The target is a DUF2218 domain-containing protein from Pseudomonas.

Target sequence: MPESSTQIATDNPQRLITRLSNHWAHKFPVTRGEGRSEISLSLGLCQLEAHGTTLRVRLKGEEDALRQLETVVASHLQRMAAEPLPEFIWNPSHPDSTRSNP

Starting antibody Fv, numbered sequentially along each chain: VH: EVQLVESGGGLVQPGRSLKLSCLASGSLRGVLAMKWIRQAPGKGLEWVASIEMLDGSTYYADTVKGRFTISRDNARNTLYLQMTSLRSEDTALYYCAAGLTLGRKIRYLFWGPGTVVTVSS VL: EIVLTQSPTTMAASPGEKVTLNCLASSSIREITWYQQKSGASPKLWIYGTSNLASGVPNRFSGSGSGTSYSLAISSMEAEDVATYYCLHDGYGVIDTFGAGTKLELK

Computed backbone of the complex, before any changes:
């Protein structure tokens, strides 16, 4: 499955994870953990992790949906940030489990 | 290609209500938000309201907050603007618009032809 | 909140004349979009991502700028360029901020 990831410098990545997770929790399944959240959106999967002053975002979905997911997640995070976030630079991620595609 | 056609405009008295519709035809793939934007006679463009396609979240200009409601009927592919407590300042051509992406970052608006709302005693 | 200030409010240009329209943002933004609106018509996408011409836009048009200062230029005015031009900042996809527009007329 195609993946896309980014890392964003921000003073409080946990605040962004909490706000985004709360925003979508009543519409989409959300699984939370320490400094992390996984949101199952209709466009695909959104995984968020806080690491110090870095927010890590990993998206998984079909190729066309993945492009829309990048835009949707970035725009939501930008609107929720207390200060403007840096430009989101999305990069393909290596799949952690490389099962043969059927 | 998306096509947008608004309807439901007309002449109404101040304090009354009016519901605008926007029929979307063609593919809505790549549309991130649907919007209402208005233009008073001889004036510029003013954003009124937006609804996100993904989660149905709604946003309103301060000038209409509490009076206007944007909504969508997915089965009929129709965007609505329910307007209440109308004022003379709401007189405008109301455009339906679709927020689309071009590539990964670039967003733009596709516009319908608009429907006229006139609020006058 | 971002405010876009367009200048001049109205401009007249003769055929062949160079035209420059300005859009000033109240704080730094990443990009601007320009719309052309002819009398009696819906706005049309004209320039996106600050400097990219929309499909069908003549090469005499260009866009530039960064930070708070953006512009749309026409290297040689033609009668068909008579329109009102709006700059737009889209607020990360859901809240749109328009400039007040510049009306370009033929002299």
């Amino acid at each position: 499955m195609p993946e896309s990831s980014t890392q964003i410098a921000t003073d409080n990545p946990q605040r962004l994870i909490t706000r985004l997770s709360n925003h979508w929790a009543h519409k989409f399944p959300v699984t939370r953990g320490e400094g992390r959240s996984e949101i199952s959106l209709s466009l695909g999967l959104c995984q968020l992790e806080a690491h110090g002053t870095t927010l890590r975002v990993r998206l998984k979905g079909e190729e066309d949906a993945l492009r829309q997911l990048e835009t949707v997640v970035a725009s939501h995070l930008q609107r929720m940030a207390a200060e403007p976030l840096p430009e989101f630079i999305w990069n393909p991620s290596h799949p952690d489990s490389t099962r043969s595609n059927p | 290609e998306v096509q947008l056609v608004e309807s439901g405009g007309g002449l109404v008295q101040p304090g009354r209500s009016l519901k605008l519709s926007c029929l979307a035809s063609g593919s809505l793939r790549g549309v991130l938000a649907m919007k209402w934007i208005r233009q008073a006679p001889g004036k510029g463009l003013e954003w009124v309201a937006s609804i996100e396609m993904l989660d149905g979240s709604t946003y309103y200009a301060d000038t209409v907050k509490g009076r206007f409601t944007i909504s969508r009927d997915n089965a009929r592919n129709t965007l609505y603007l329910q307007m209440t407590s109308l004022r003379s300042e709401d007189t405008a051509l109301y455009y339906c618009a679709a927020g689309l992406t071009l590539g990964r970052k670039i967003r733009y608006l596709f516009w319908g032809p608009g429907t006229v709302v006139t609020v006058s005693s | 909140e971002i405010v876009l200030t367009q200048s001049p409010t109205t401009m007249a240009a003769s055929p062949g004349e160079k035209v420059t329209l300005n859009c000033l943002a109240s704080s730094s933004i990443r990009e601007i979009t320009w719309y052309q609106q002819k009398s009696g018509a819906s706005p049309k996408l004209w320039i996106y991502g600050t400097s990219n011409l929309a499909s069908g836009v003549p090469n005499r048009f260009s866009g530039s700028g960064s930070g708070t200062s953006y512009s749309l230029a026409i290297s040689s005015m033609e009668a068909e360029d008579v329109a009102t031009y709006y700059c737009l900042h889209d607020g990360y996809g859901v809240i749109d901020t328009f400039g007040a527009g510049t009306k370009l007329e033929l002299k």

All structures and binding effects described here are computed, not measured.

## Trial 1

What does light-chain R30N+Y92S do to the starting design?

Computed binding goes down sharply. R30 ordinarily hydrogen-bonds to the backbone of target L85 and rests against E87, while Y92 lies along target S75, Q78 and R79, with a backbone hydrogen bond to R79. The shorter replacements probably cannot cover that ground, but the variant has no reliable placement on the target to confirm this. The starting sequence remains the working design.

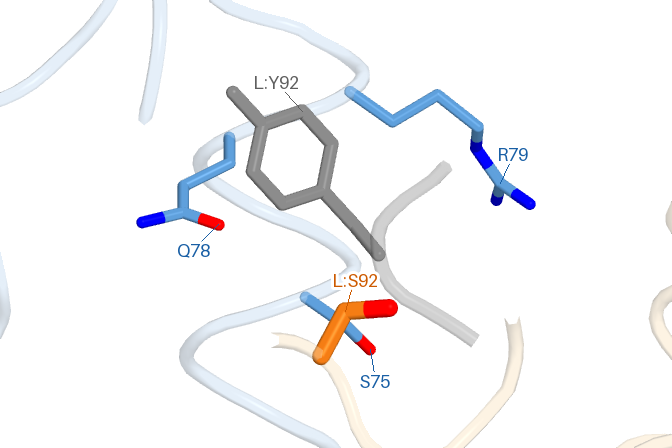
Light-chain Y92S beside target S75, Q78 and R79, with the old side chain gray, the new one orange and target residues blue. Throughout, dashed lines are the polar contacts of just the one model drawn; some don't hold up in repeat predictions, and the text doesn't count them.

## Trial 2

How does heavy-chain R29E+L54V+T101R fare?

It brings a predicted loss and is dropped. R29E replaces a salt bridge to target D64 with neighboring negative charges. L54 nestles against target W24, F28 and L43, whereas valine meets L43 and V72 and misses both aromatic rings. R101 leans on target R67 and Q68, where threonine only grazed T71, and heavy-chain D55 gains a hydrogen bond to target H76. Repulsion and lost aromatic contact are both plausible causes.

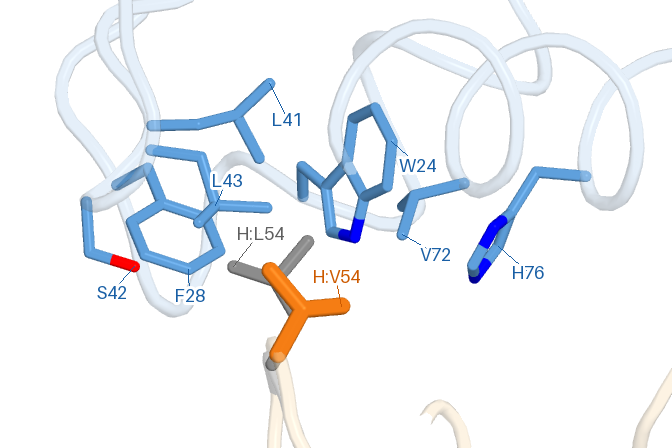
Heavy-chain L54V among target W24, F28, L43 and V72.

## Trial 3

What follows from heavy-chain S57L+Y59F with light-chain G91L?

The combination is predicted to be severely damaging and is discarded. The original residues make only glancing contact, S57 with target H23, and Y59 and G91 with target R79. Removing hydroxyls and adding greasy side chains may suit these polar neighbors poorly, though the modelled complex is too uncertain to single out a cause.

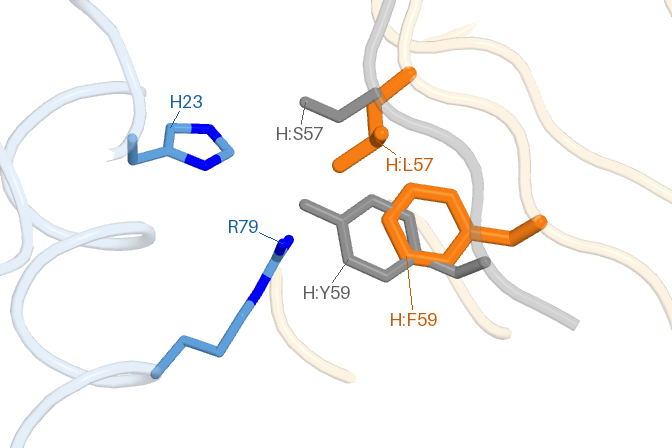
Heavy-chain S57L+Y59F with target H23 and R79.

## Trial 4

What is the effect of light-chain D96T on its own?

Computed binding goes down, so D96 stays. Neither aspartate nor threonine holds a steady contact with the target, and light-chain R30 even gains a salt bridge to target E87. The contacts do not explain this result.

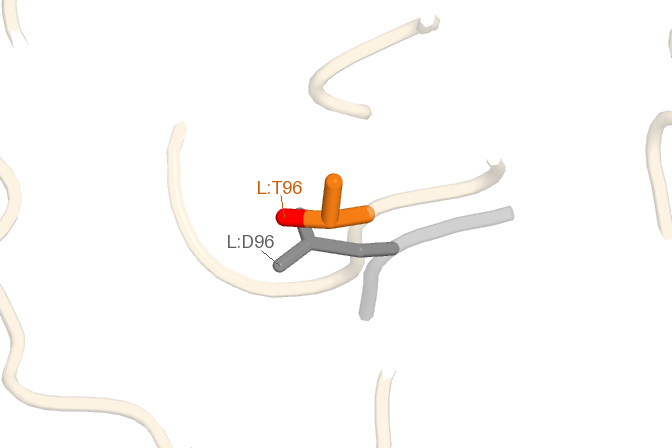
Light-chain D96T, with no target residue near enough to be drawn.

## Trial 5

What happens when heavy-chain E52D shortens an acidic side chain?

This is a predicted gain, and it enters the working design. Like glutamate, aspartate hydrogen-bonds to target H76 and forms a salt bridge with R79. Nearby, heavy-chain D55 picks up a hydrogen bond to target H76, while giving up contact with F28 and a backbone hydrogen bond to K27. The shorter, less flexible acid may let the loop settle more favorably around H76 without sacrificing the charge pair.

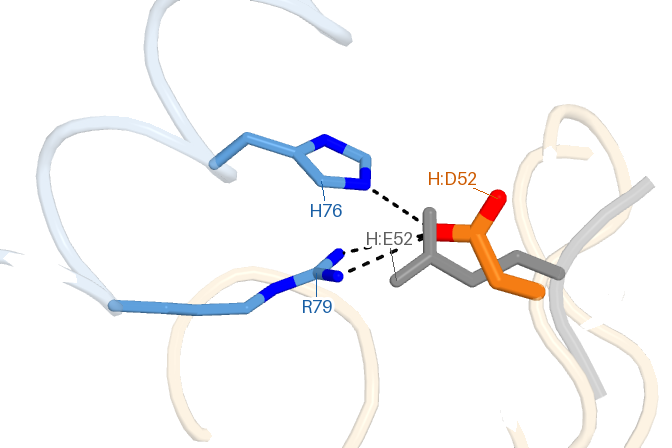
Heavy-chain E52D next to target H76 and R79.

## Trial 6

Where does heavy-chain G56Y+S57N take the design?

Computed binding goes down, and the pair is not kept. Tyrosine only brushes target K27, just as glycine did. N57 turns a faint contact with target H23 into a hydrogen bond, but heavy-chain Y59 loses one it had been making to target R79. The loop may depend on glycine's backbone freedom, although the two changes cannot be judged separately.

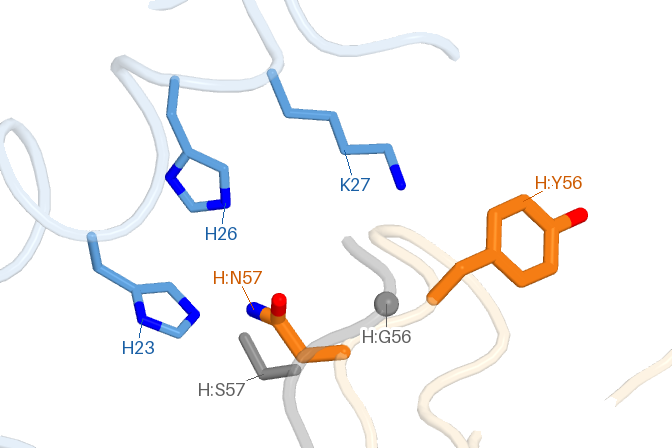
Heavy-chain G56Y+S57N near target H23, H26 and K27.

## Trial 7

How does the interface respond to heavy-chain L54P?

There is a large predicted loss, so leucine stays. In the working design it fits against target W24, F28, L43 and V72, and proline retains only V72. Heavy-chain D52 also loses its hydrogen bond to target H76. This hydrophobic patch seems to need leucine's reach, as the valine in trial 2 also suggested, and proline's constrained backbone may further distort the loop.

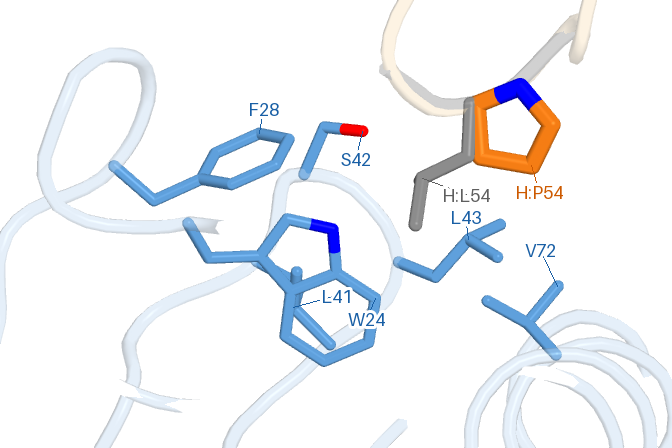
Heavy-chain L54P facing target W24, F28, L43 and V72.

## Trial 8

What comes of heavy-chain D52E+L54V with light-chain Y92N?

Computed binding goes down steeply, and none of these changes is retained. D52E undoes the predicted gain at target H76 and R79, L54V shortens the side chain in the hydrophobic patch, and Y92N removes the ring beside target Q78. The new contacts cannot be read because the variant is not docked with any certainty, but several weakenings may be adding up.

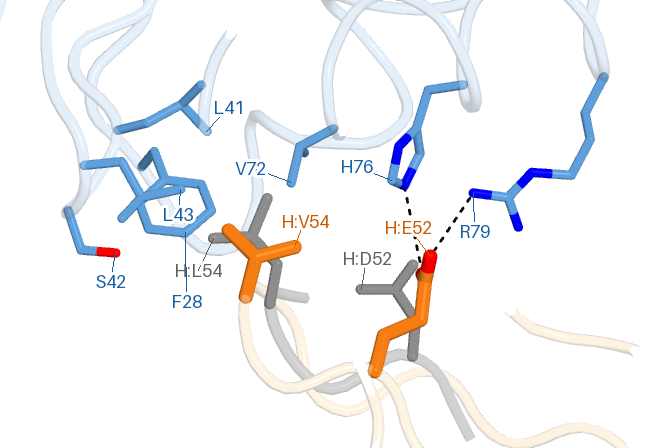
Heavy-chain D52E+L54V with target F28, L43, V72, H76 and R79.

## Trial 9

What does heavy-chain R104G+R107Y do?

The pair is predicted to be advantageous, and both changes join the working design. R104 had a salt bridge to target E70 and a hydrogen bond to the W90 backbone, but sat close to the like charge of target R67. Glycine keeps only the backbone hydrogen bond to target T71. Position 107 has no lasting target contact before or after.

Around them, heavy-chain T101 gains a hydrogen bond to target T71, heavy-chain I106 settles against T71, and heavy-chain L32 reaches target V72 as heavy-chain L54 leaves it. Less bulk and repulsion may let the loop sit closer to the helix, though R107Y could contribute indirectly.

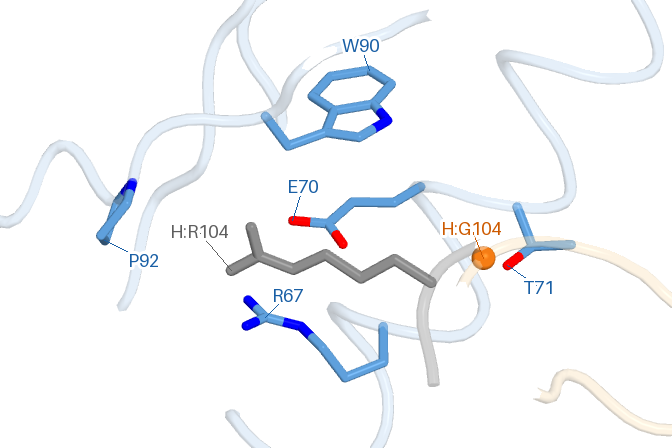
Heavy-chain R104G beside target R67, E70, T71 and W90.

## Trial 10

How does heavy-chain G104A with light-chain G93R compare?

The result is a predicted loss, and both glycines stay. A104 merely skims target T71, without the backbone hydrogen bond. R93 finds no stable partner where glycine lightly touched target R79, and heavy-chain D52 loses its salt bridge to R79. Alanine may shift the loop's backbone, or the added positive charge may disturb R79.

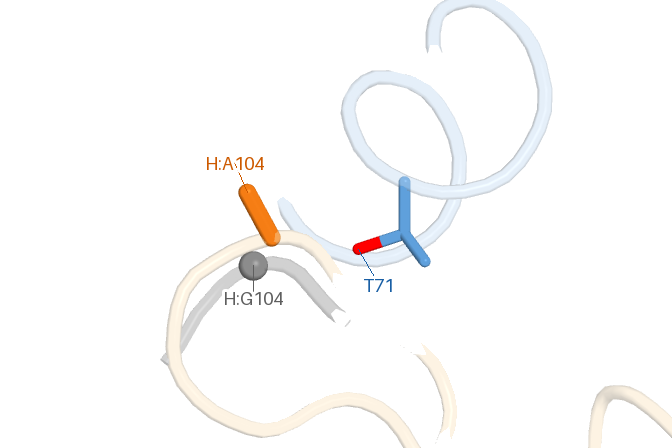
Heavy-chain G104A next to target T71.

## Trial 11

What is the outcome of heavy-chain Y59W+G104D?

Computed binding goes down a long way, and the working design stands. Tryptophan makes fuller contact with target R79 than tyrosine did. However, D104 lacks the backbone hydrogen bond to target T71 and lies near the negative charge of target E87. Heavy-chain T101 loses its hydrogen bond to T71, heavy-chain I106 its contact there, and heavy-chain L32 its contact with target Q68. Repulsion may be pushing the loop off the helix.

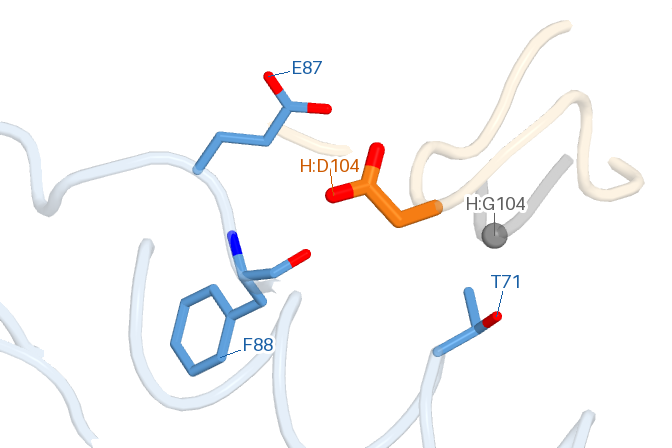
Heavy-chain G104D with target T71, E87 and F88.

## Trial 12

What happens when heavy-chain T101A removes a hydroxyl?

The change is predicted to be tolerated, with computed binding about level, and it is not adopted. Alanine still sits against target T71 but cannot hydrogen-bond to it, while light-chain R30 adds contact with target P86. The threonine's hydrogen bond appears dispensable, perhaps because a close fit matters more here.

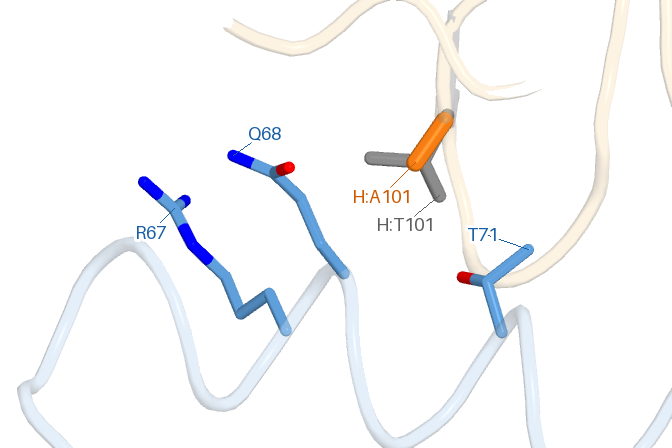
Heavy-chain T101A near target R67, Q68 and T71.

## Trial 13

How does the design take heavy-chain L32F+D55H?

A large predicted loss rules the pair out. L32 normally fits against target Q68, T71 and V72, while D55 lies against target W24 and hydrogen-bonds to H23, W24 and H76. Rings may crowd both sites, and histidine lacks the carboxylate that accepts hydrogen bonds so well. No dependable model of the complex emerges to test either idea.

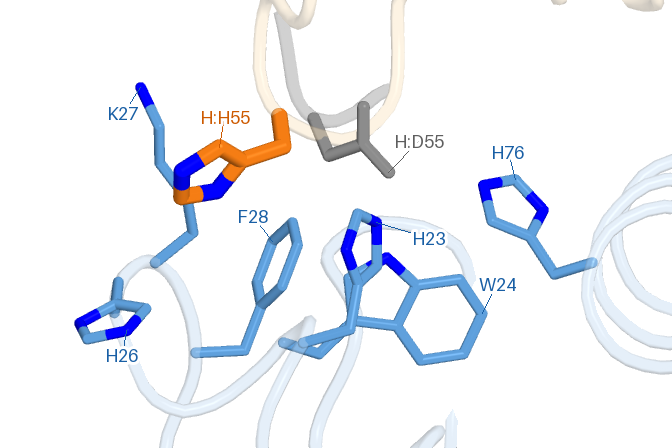
Heavy-chain D55H, overlaid on the working design's pose, near target H23, W24 and H76.

## Trial 14

What results from heavy-chain G104D+K105Q+I106T?

This run of changes is predicted to be highly damaging and is set aside. It replaces the glycine bonded to target T71, a lysine lightly touching target T71 and E87, and an isoleucine resting on T71. The variant's position on the target is unresolved. Still, adding an acid and removing a positive charge near E87 looks unfavorable, and threonine offers T71 less hydrophobic surface.

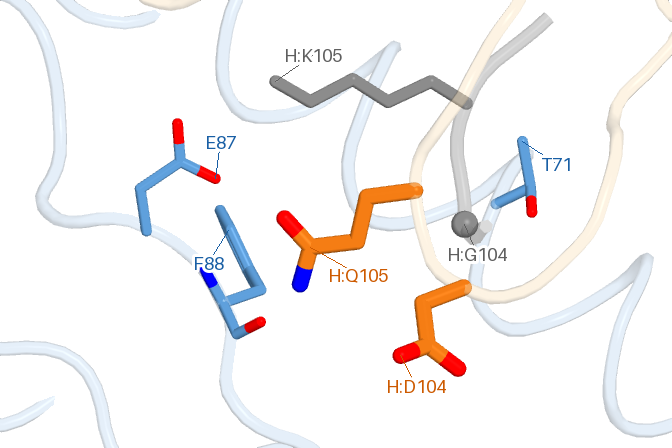
Heavy-chain G104D+K105Q, overlaid on the working design's pose, with target T71, E87 and F88.

## Trial 15

What about heavy-chain L32W+D55Y with light-chain G93Q?

Again computed binding goes down sharply, and the working design is unchanged. As in trial 13, rings replace the leucine against the target helix and the aspartate bonded to target H23, W24 and H76. Glutamine also replaces the glycine at the edge of target R79. Crowding is a reasonable guess, but there is no trustworthy bound arrangement, and positions 32 and 55 are never changed separately.

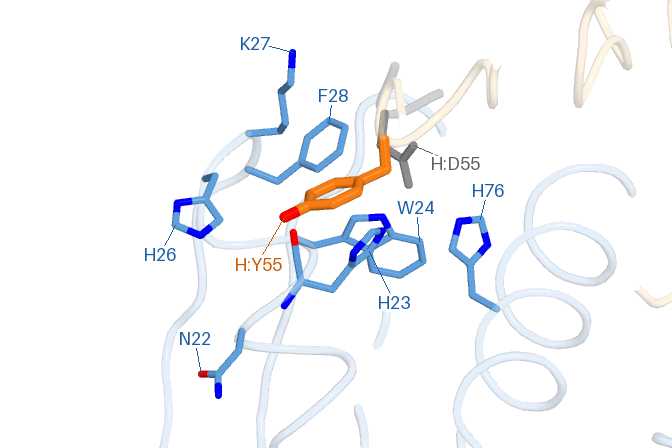
Heavy-chain D55Y, overlaid on the working design's pose, near target H23, W24 and H76.

## Trial 16

How does heavy-chain L28T+G30L with light-chain G91Y fare?

Computed binding goes up, and all three changes are carried forward. Position 28 remains without steady target contact. L30 makes a backbone hydrogen bond to target Q68, which glycine only brushed, and Y91 now just reaches target Q78. Heavy-chain R29 loses its salt bridge to target D64, so that pairing appears expendable. A better-seated loop at Q68 could explain the predicted gain, but no one change can be credited.

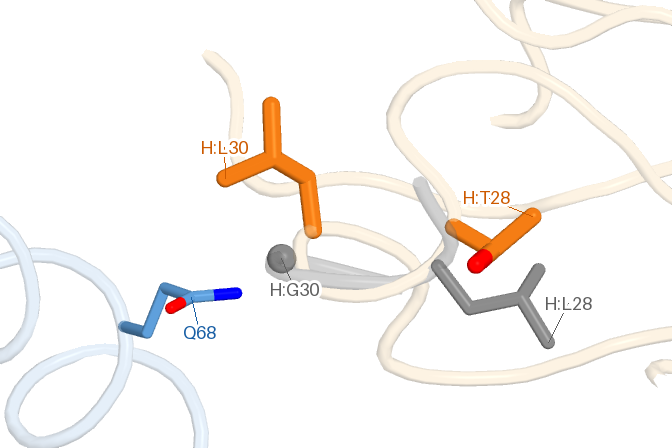
Heavy-chain L28T+G30L with target Q68.

## What the predictions favor

The best design overall comes from trial 16 and carries heavy-chain L28T+G30L+E52D+R104G+R107Y with light-chain G91Y. Its interface is modelled with confidence, and it shows a large predicted gain over the start.

Final sequence: VH: EVQLVESGGGLVQPGRSLKLSCLASGSTRLVLAMKWIRQAPGKGLEWVASIDMLDGSTYYADTVKGRFTISRDNARNTLYLQMTSLRSEDTALYYCAAGLTLGGKIYYLFWGPGTVVTVSS VL: EIVLTQSPTTMAASPGEKVTLNCLASSSIREITWYQQKSGASPKLWIYGTSNLASGVPNRFSGSGSGTSYSLAISSMEAEDVATYYCLHDYYGVIDTFGAGTKLELK

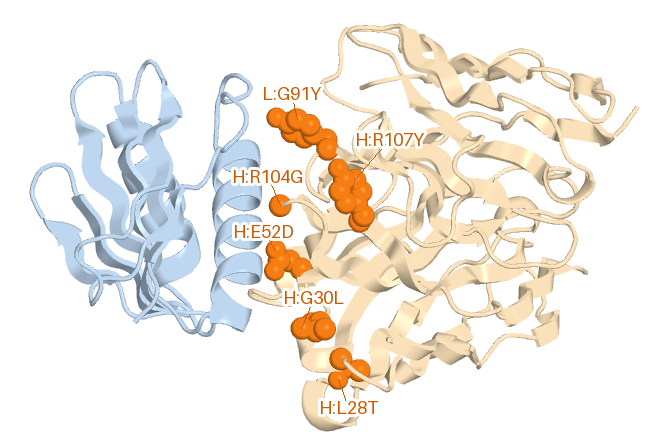
The final complex, with the target pale blue, the binder pale orange and side chains that differ from the start as orange spheres.

The predictions favor leucine at heavy-chain 54, long enough to reach target W24, F28 and L43, with short acids on either side. Heavy-chain D52 pairs with target H76 and R79, and heavy-chain D55 bonds to target H23, W24 and H76.

Along target Q68, T71 and V72, they favor a close fit from heavy-chain L32 and I106, with the backbone of L30 bonded to Q68. Threonine or alanine serves at heavy-chain 101, and the best designs have glycine at 104.

Target E87 is met by positive charges from heavy-chain K105 and light-chain R30. Light-chain Y92 and V94 supply aromatic and aliphatic cover for target S75, Q78 and R79. The support for these residues comes from contacts or combined changes only.

The predictions argue against proline at heavy-chain 54, lengthening D52 and swapping light-chain D96 for threonine. Less directly, they disfavor valine at heavy-chain 54, rings at heavy-chain 32 and 55, acids near target E87, and replacing heavy-chain G56 or light-chain G93. An extra hydrogen bond or salt bridge does not by itself ensure a predicted gain.